Scientist: The target is a histidine phosphatase family protein from a Saprospiraceae bacterium, and the sequence may be one domain of it. The binder is a 72-residue minibinder.
Target sequence: MKKLYLVRHAKSSWDDYTLPDEKRPLNSRGKRDAPVMAGVLTRKAPELAWLVSSPAKRAYTTAKVFAKDLGLTKEKLNRDARLYHASAHQIMHVIKETDDTIDEVAVFGHNPGMTDFLNRYTDGYVDNIPTCGLAIIHFDVEKWSGSDSKPGKLVEFLYPKMLGLF
Starting design: MTEDEKLKKKANDLVKELLNEYKSGELSEEEVIKFLEKGKKDPKVAKLWDFVLEEVGKNPDLRKFKEKLDDQ

Co-folded model of the target and the binder:
Amino acid sequence: MKKLYLVRHAKSSWDDYTLPDEKRPLNSRGKRDAPVMAGVLTRKAPELAWLVSSPAKRAYTTAKVFAKDLGLTKEKLNRDARLYHASAHQIMHVIKETDDTIDEVAVFGHNPGMTDFLNRYTDGYVDNIPTCGLAIIHFDVEKWSGSDSKPGKLVEFLYPKMLGLF
Amino acid sequence: MTEDEKLKKKANDLVKELLNEYKSGELSEEEVIKFLEKGKKDPKVAKLWDFVLEEVGKNPDLRKFKEKLDDQ
Repeated sequence: MKKLYLVRHAKSSWDDYTLPDEKRPLNSRGKRDAPVMAGVLTRKAPELAWLVSSPAKRAYTTAKVFAKDLGLTKEKLNRDARLYHASAHQIMHVIKETDDTIDEVAVFGHNPGMTDFLNRYTDGYVDNIPTCGLAIIHFDVEKWSGSDSKPGKLVEFLYPKMLGLF
Repeated sequence: MTEDEKLKKKANDLVKELLNEYKSGELSEEEVIKFLEKGKKDPKVAKLWDFVLEEVGKNPDLRKFKEKLDDQ
């Protein structure tokens, strides 16, 4: 059993139009939502100890909040440039490279690739993964390289609005 | 990559995320228009914004915003 925690970055700021997209920070809503959703993930996956993030500031900042809440050291949070605006296929490619001694991984990234990933590779369907949305996915496989051999099970889908944050 | 290719990539990445937040309802039409207007008026980003507005105009869900800006 391999477990994937798919997280879209928390809400970013559009106030500074001069920033390149990869450097746009979280806004006040994103800074509020990320700790709440991190607590949700920690309660549901207390053994989770491997995080991989897009290097975009909004994604990596979100991932750092989650790592802190899980009590993880820096080496457990990794950046992977391939996750920056990754397609569903590219997200799967990154996941399949995960060390097979790791049974649980969280990935932090962007739409539309994350929504497309959920709809393409799981038995579930959503119209959209909102910012700081969390999808819990189980692959009934022995190795990450087999994660696309059959649909994963969408175990749970959670997001800030559902929890009354706005 | 040429400087133009670098700017096109930056514009494409920015427009992708703008679209994602617009379609998800996380950005209103007013917020999208304000953002595009601010960049259009700033000579520091003029070349980048040419590519941004080009990408906006190509996208069926966003092109109404370019049309509104062109009519101003």
What does the binding site look like?

Colleague: It is rich in positive charge, with R8, K11, R24 and R58 on the target, and H9 and H85 close by. Beside these lie the aromatic residues W14 and Y17, plus P20, P112 and T131. The binder covers the site with its first two helices and the loops around them. Both the structures and the outcomes we discuss are computed, not measured, so whether any of these designs really binds is unknown.

Scientist: Start with E to D at position 17, in the binder's helix 1. What does E17 do, and how does the substitution fare?

Colleague: It scores below the parent sequence, so E17 stays. In the parent, E17 forms salt bridges with the target's R8 and R58, hydrogen-bonds to H9 and packs against W14. The model gives no reliable pose for the D17 design, so its new contacts can't be read. D keeps the charge but is shorter, which may make those partners harder to reach.

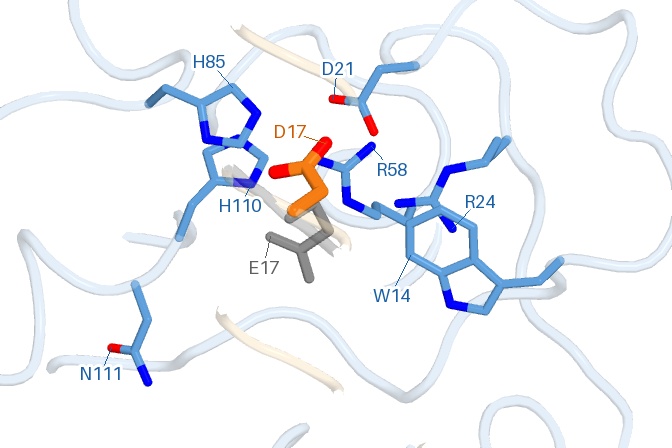
E to D at position 17, laid onto the earlier design's pose, with the old side chain gray, the new one orange and target residues including W14, R58 and H85 in blue. The close-ups each come from a single predicted structure, whose polar contacts are dashed; the text goes by what most predictions agree on, which may be fewer bonds.

Scientist: Next, a design with two substitutions: L to Y at position 14, in helix 1, and E to F at position 26, in the loop after it.

Colleague: The predicted loss is large, and neither is kept. L14 packs on the target's W14 and D21. E26 forms salt bridges with R8 and R29, and also hydrogen-bonds to K11 and T131. No trustworthy pose comes back for the double change. F26 has no charge to offer the basic residues, which may contribute, but this design can't divide the blame between the two positions.

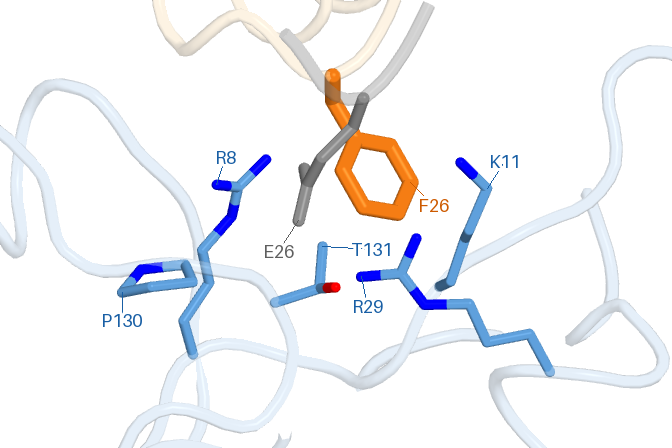
E to F at position 26, with target residues R8, K11, R29, P130 and T131.

Scientist: What about F to Y at position 35, in helix 2?

Colleague: The modelled interaction gets stronger, so Y35 joins the parent sequence. The contacts don't really say why: F35 packs on the target's W14 and Y17, and Y35 does the same, while L14 loses its packing on W14. Y keeps the aromatic ring and adds a polar hydroxyl, but no new hydrogen bond to the target is seen.

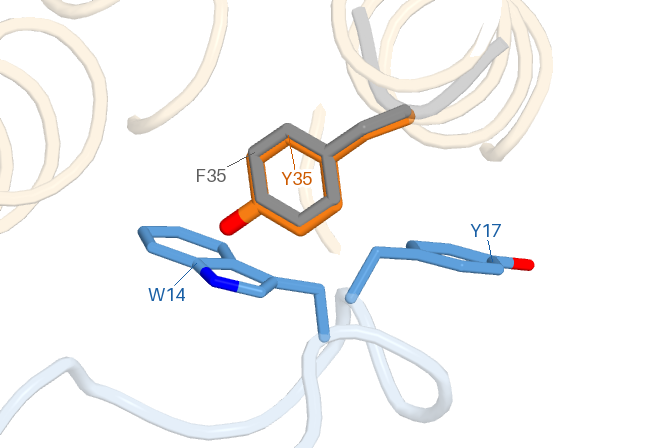
F to Y at position 35, with target residues W14 and Y17.

Scientist: With Y35 in place, consider E to A at position 21, in helix 1.

Colleague: That design is far less likely to bind, by the model, and E21 remains. E21 has a salt bridge with the target's K11, a hydrogen bond to W14 and packing on W14; A21 keeps only the packing. S24 gains a hydrogen bond to R8, but D13 loses its contacts with D21, Y84 and H85. The likely reason is the missing acid, since A can neither pair with K11 nor hydrogen-bond through its side chain.

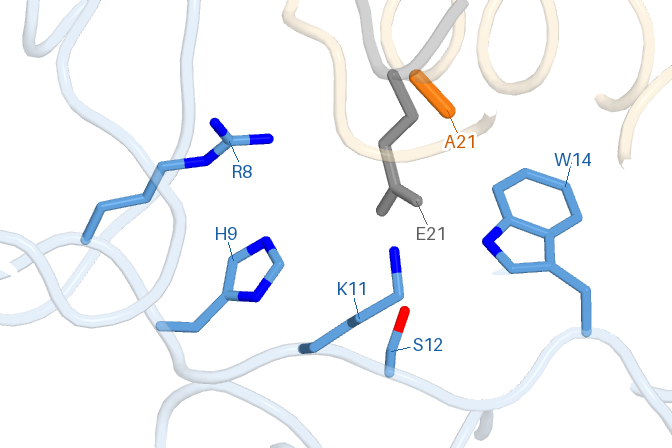
E to A at position 21, with target residues R8, H9, K11, S12 and W14.

Scientist: Now L to I at position 14, by itself.

Colleague: The score hardly moves, and L14 is retained. Both side chains pack on the target's D21, and the only loss is D13's contact with H85. L and I are similar in size and equally greasy, which probably explains the near tie.

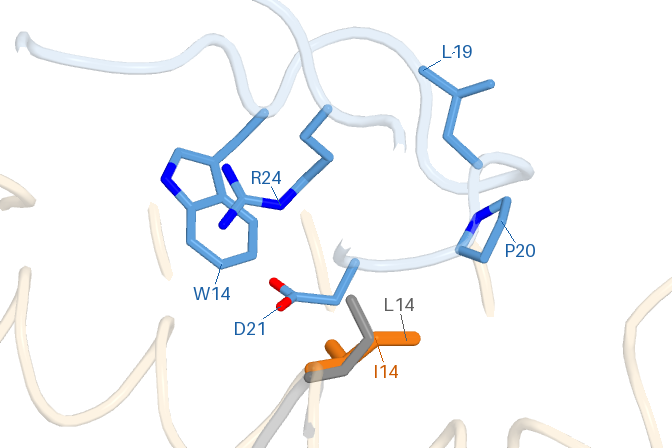
L to I at position 14, with target residues W14, L19, P20, D21 and R24.

Scientist: And the same L to I at position 14, combined with E to W at position 26?

Colleague: Here the predicted effect is strongly negative, and the parent sequence is unchanged. In it, E26 pairs with the target's R8 and hydrogen-bonds to K11 and T131; the new design has no dependable pose. Since I14 alone is nearly neutral in this same parent, suspicion falls on W26, or on the pairing. A bulky, uncharged ring is a poor stand-in for an acid beside basic residues.

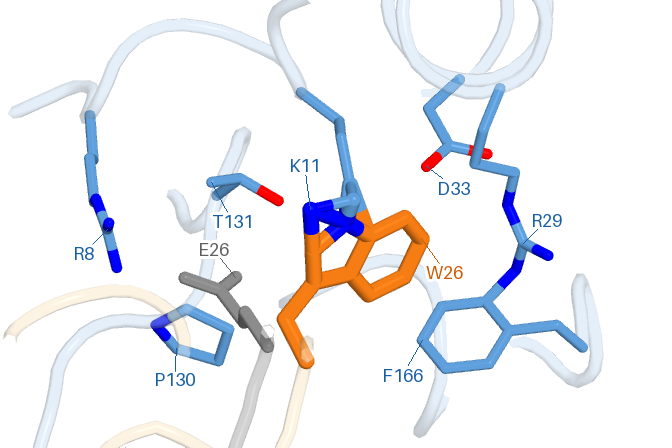
E to W at position 26, with target residues R8, K11, R29, D33, P130, T131 and F166.

Scientist: Turn to the start of helix 1: K to M at position 10. Does K10 touch the target?

Colleague: Not steadily. The substitution brings a predicted gain, and M10 is carried forward. M10 packs on the target's P20, although E17 loses its salt bridge with R8. A plausible reading is that an uncharged, flexible side chain suits a proline better than a lysine does.

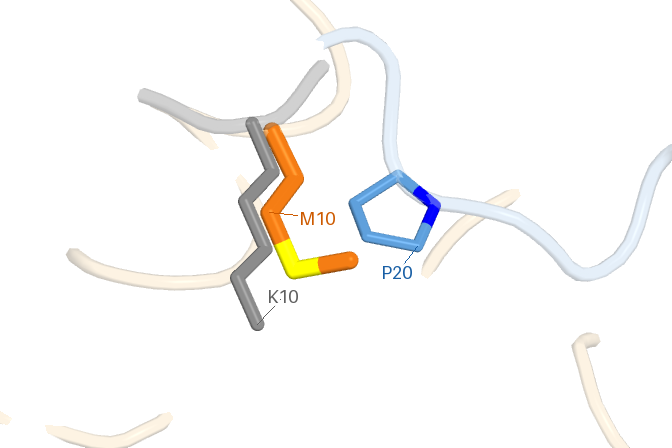
K to M at position 10, with target residue P20.

Scientist: The parent now has M10 and Y35. How about E to A at position 26?

Colleague: It scores far below the parent, so E26 stays. In this parent, E26's side chain has a salt bridge with the target's K11 and hydrogen bonds to T131, both to its side chain and to its backbone. Its own backbone also hydrogen-bonds to K11. A26 keeps only that backbone bond. Losing everything the acidic side chain supplied is the probable cause.

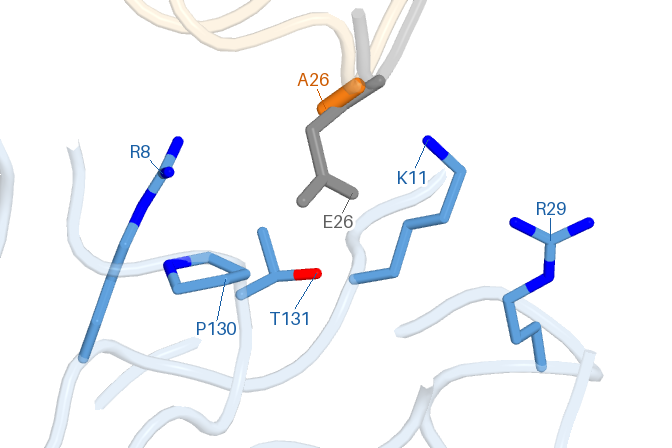
E to A at position 26, with target residues R8, K11, R29, P130 and T131.

Scientist: Then E to Q at position 26, which is nearly the same size but neutral?

Colleague: Still a large predicted loss, and Q26 is not adopted. It holds on to more than A26 does: the backbone bond to K11, a hydrogen bond to T131 and the packing there. What goes is the salt bridge with K11 and the hydrogen bond to T131's backbone. With size almost matched, the negative charge itself seems to matter.

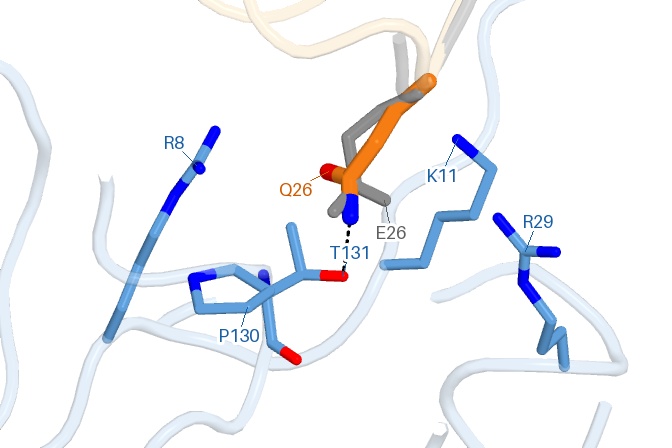
E to Q at position 26, with target residues R8, K11, R29, P130 and T131.

Scientist: Near the end of helix 1, what does S to D at position 24 do?

Colleague: The modelled interaction gets stronger, and D24 enters the parent sequence. S24 makes only slight contact with the target's R8 and N128, whereas D24 forms a salt bridge with R8 and packs on N128. Elsewhere, E21 loses its salt bridge with K11, and D13 its contact with D21. A new acid facing an arginine is the simplest explanation.

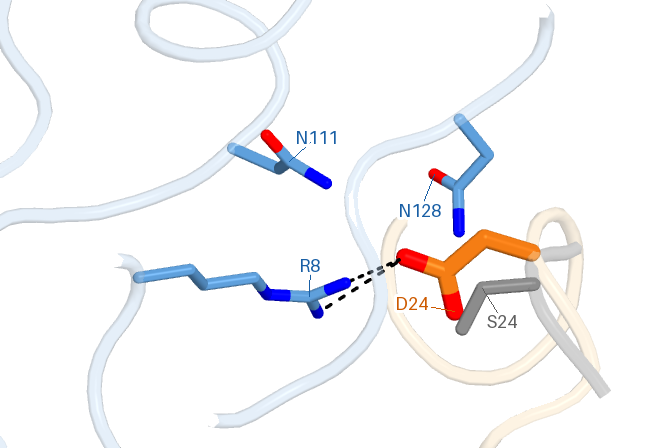
S to D at position 24, with target residues R8, N111 and N128.

Scientist: Could the acid be longer, with D to E at position 24?

Colleague: That one falls below its parent, and D24 is kept. E24 preserves the salt bridge with the target's R8 and even adds a hydrogen bond to N111. However, E26 loses its hydrogen bonds to T131 and its packing there. The longer side chain may cost more at the neighboring loop than it earns locally.

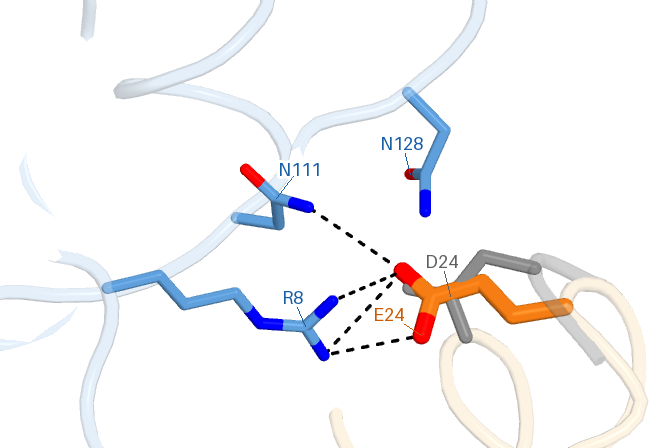
D to E at position 24, with target residues R8, N111 and N128.

Scientist: Back at position 14, L to V?

Colleague: No real difference is predicted, and L14 stays. V14 packs on the target's D21 as L14 does, and touches W14 too. Like I, V is a greasy side chain of modest size, and this spot seems tolerant of such swaps.

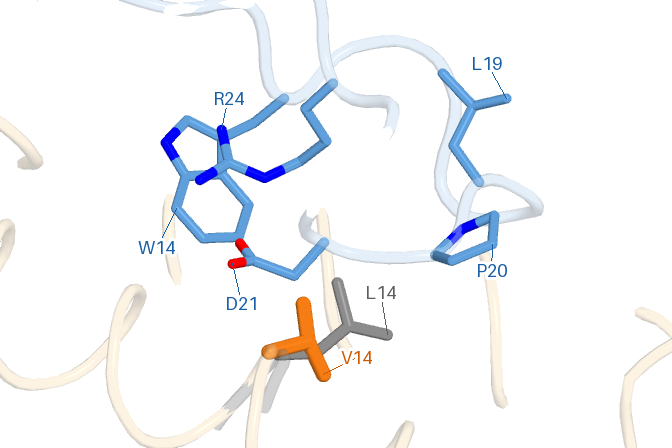
L to V at position 14, with target residues W14, L19, P20, D21 and R24.

Scientist: What if the charge at position 26 is reversed, E to R?

Colleague: The model rates binding as far less likely, and E26 holds its place. Its salt bridge with the target's K11 and its bonds to T131 have no counterpart to compare, because the R26 design lacks a reliable pose. Repulsion between R26 and the nearby basic residues is a reasonable suspect.

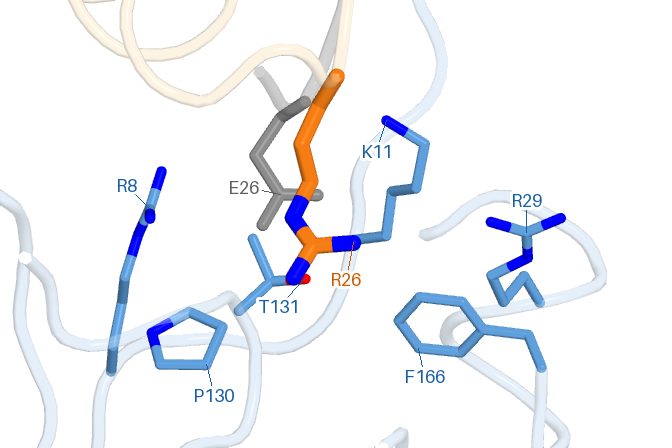
E to R at position 26, with target residues R8, K11, R29, P130, T131 and F166.

Scientist: And a greasy side chain there, E to L?

Colleague: Again the score drops a long way, and the parent sequence stands. L26 packs on the target's K11 but loses the salt bridge and every contact with T131. E21 regains a salt bridge with K11, while M10 and D24 lose packing on P20 and N128. Greasy contact apparently can't replace the acid's polar bonds.

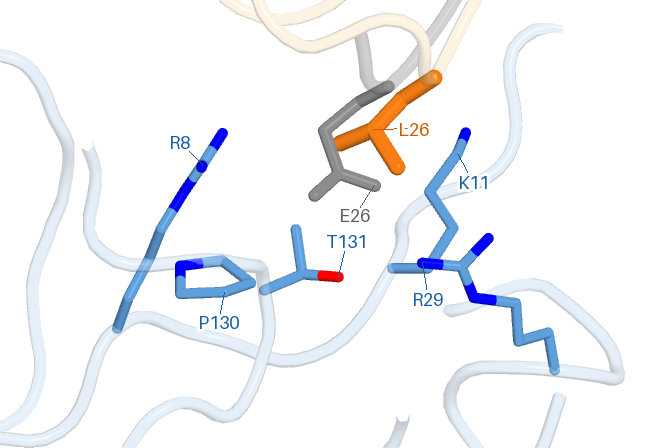
E to L at position 26, with target residues R8, K11, R29, P130 and T131.

Scientist: Helix 3 hasn't come up yet. What of W to I at position 49?

Colleague: A predicted loss, so W49 remains. W49 packs on the target's Y17, and I49 has no steady contact with the target. I is smaller and lacks the aromatic ring, which probably leaves Y17 less well covered.

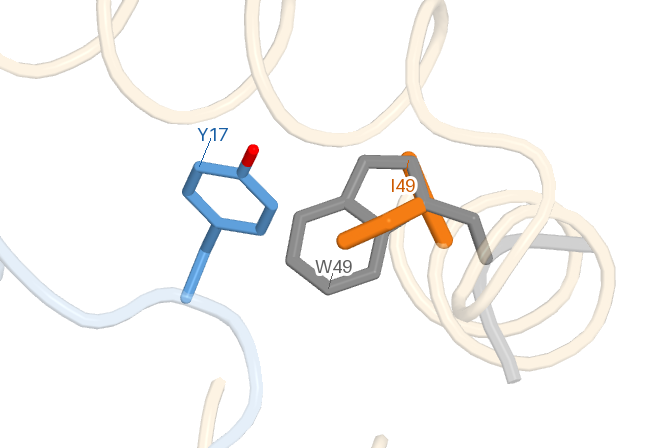
W to I at position 49, with target residue Y17.

Scientist: Now a pair: K to F at position 16, in helix 1, and K to R at position 38, in helix 2.

Colleague: This design scores above its parent, and both substitutions are carried forward. K16 packs on the target's H85; F16 packs on H85 and P112. K38 packs on Y17; R38 keeps that and adds a side-chain hydrogen bond to the backbone of D15. E21 gains a salt bridge with R24 but loses a hydrogen bond to S12. Both changes add contacts, yet they were made together, so their shares of the gain are unknown.

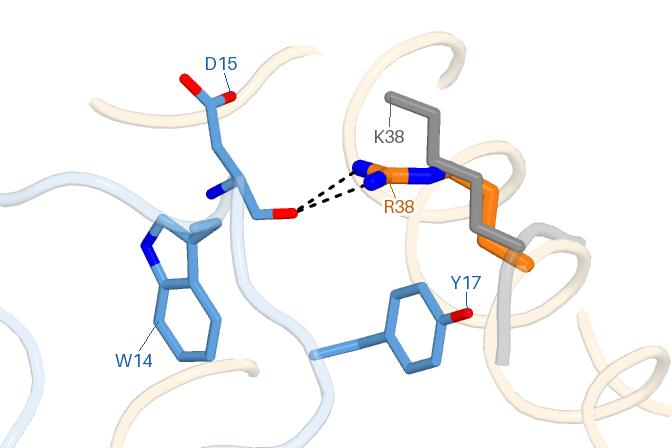
K to R at position 38, with target residues W14, D15 and Y17.

Scientist: Which design ends up best overall?

Colleague: This last one, carrying M10, F16, D24, Y35 and R38. It is predicted to bind far better than the starting design, with a confident modelled interface.
Final design: MTEDEKLKKMANDLVFELLNEYKDGELSEEEVIKYLERGKKDPKVAKLWDFVLEEVGKNPDLRKFKEKLDDQ

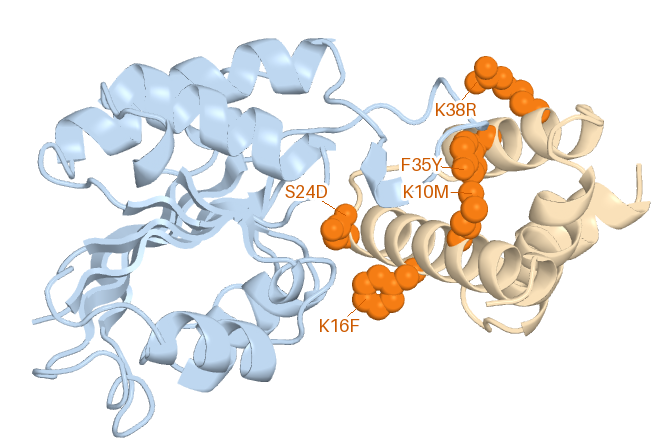
The whole final complex, with the target pale blue, the binder pale orange and the side chains that differ from the start shown as orange spheres.

Scientist: So what does this target want from a binder?

Colleague: Above all, the predictions favor well-placed acids against its basic residues. Position 26 is the strictest: E is preferred, and A, Q, R and L each bring a large predicted loss. F and W also do badly there, though only alongside changes at position 14. E21 matters too, judging by A, and E17 is favored over the shorter D. At position 24, D is preferred to both S and E, so acid length counts as well as charge.

Scientist: And away from the charges?

Colleague: The predictions favor aromatic side chains near the target's W14 and Y17: Y over F at position 35, for reasons the contacts leave open, and W over I at position 49. M suits position 10, against P20. Position 14 accepts L, I or V about equally; Y was only tried there with F26, so it remains unsettled. F16 and R38 are favored as a pair, not individually proven. The main things to avoid are losing the acid at position 26 or 21, and trimming the aromatic at position 49.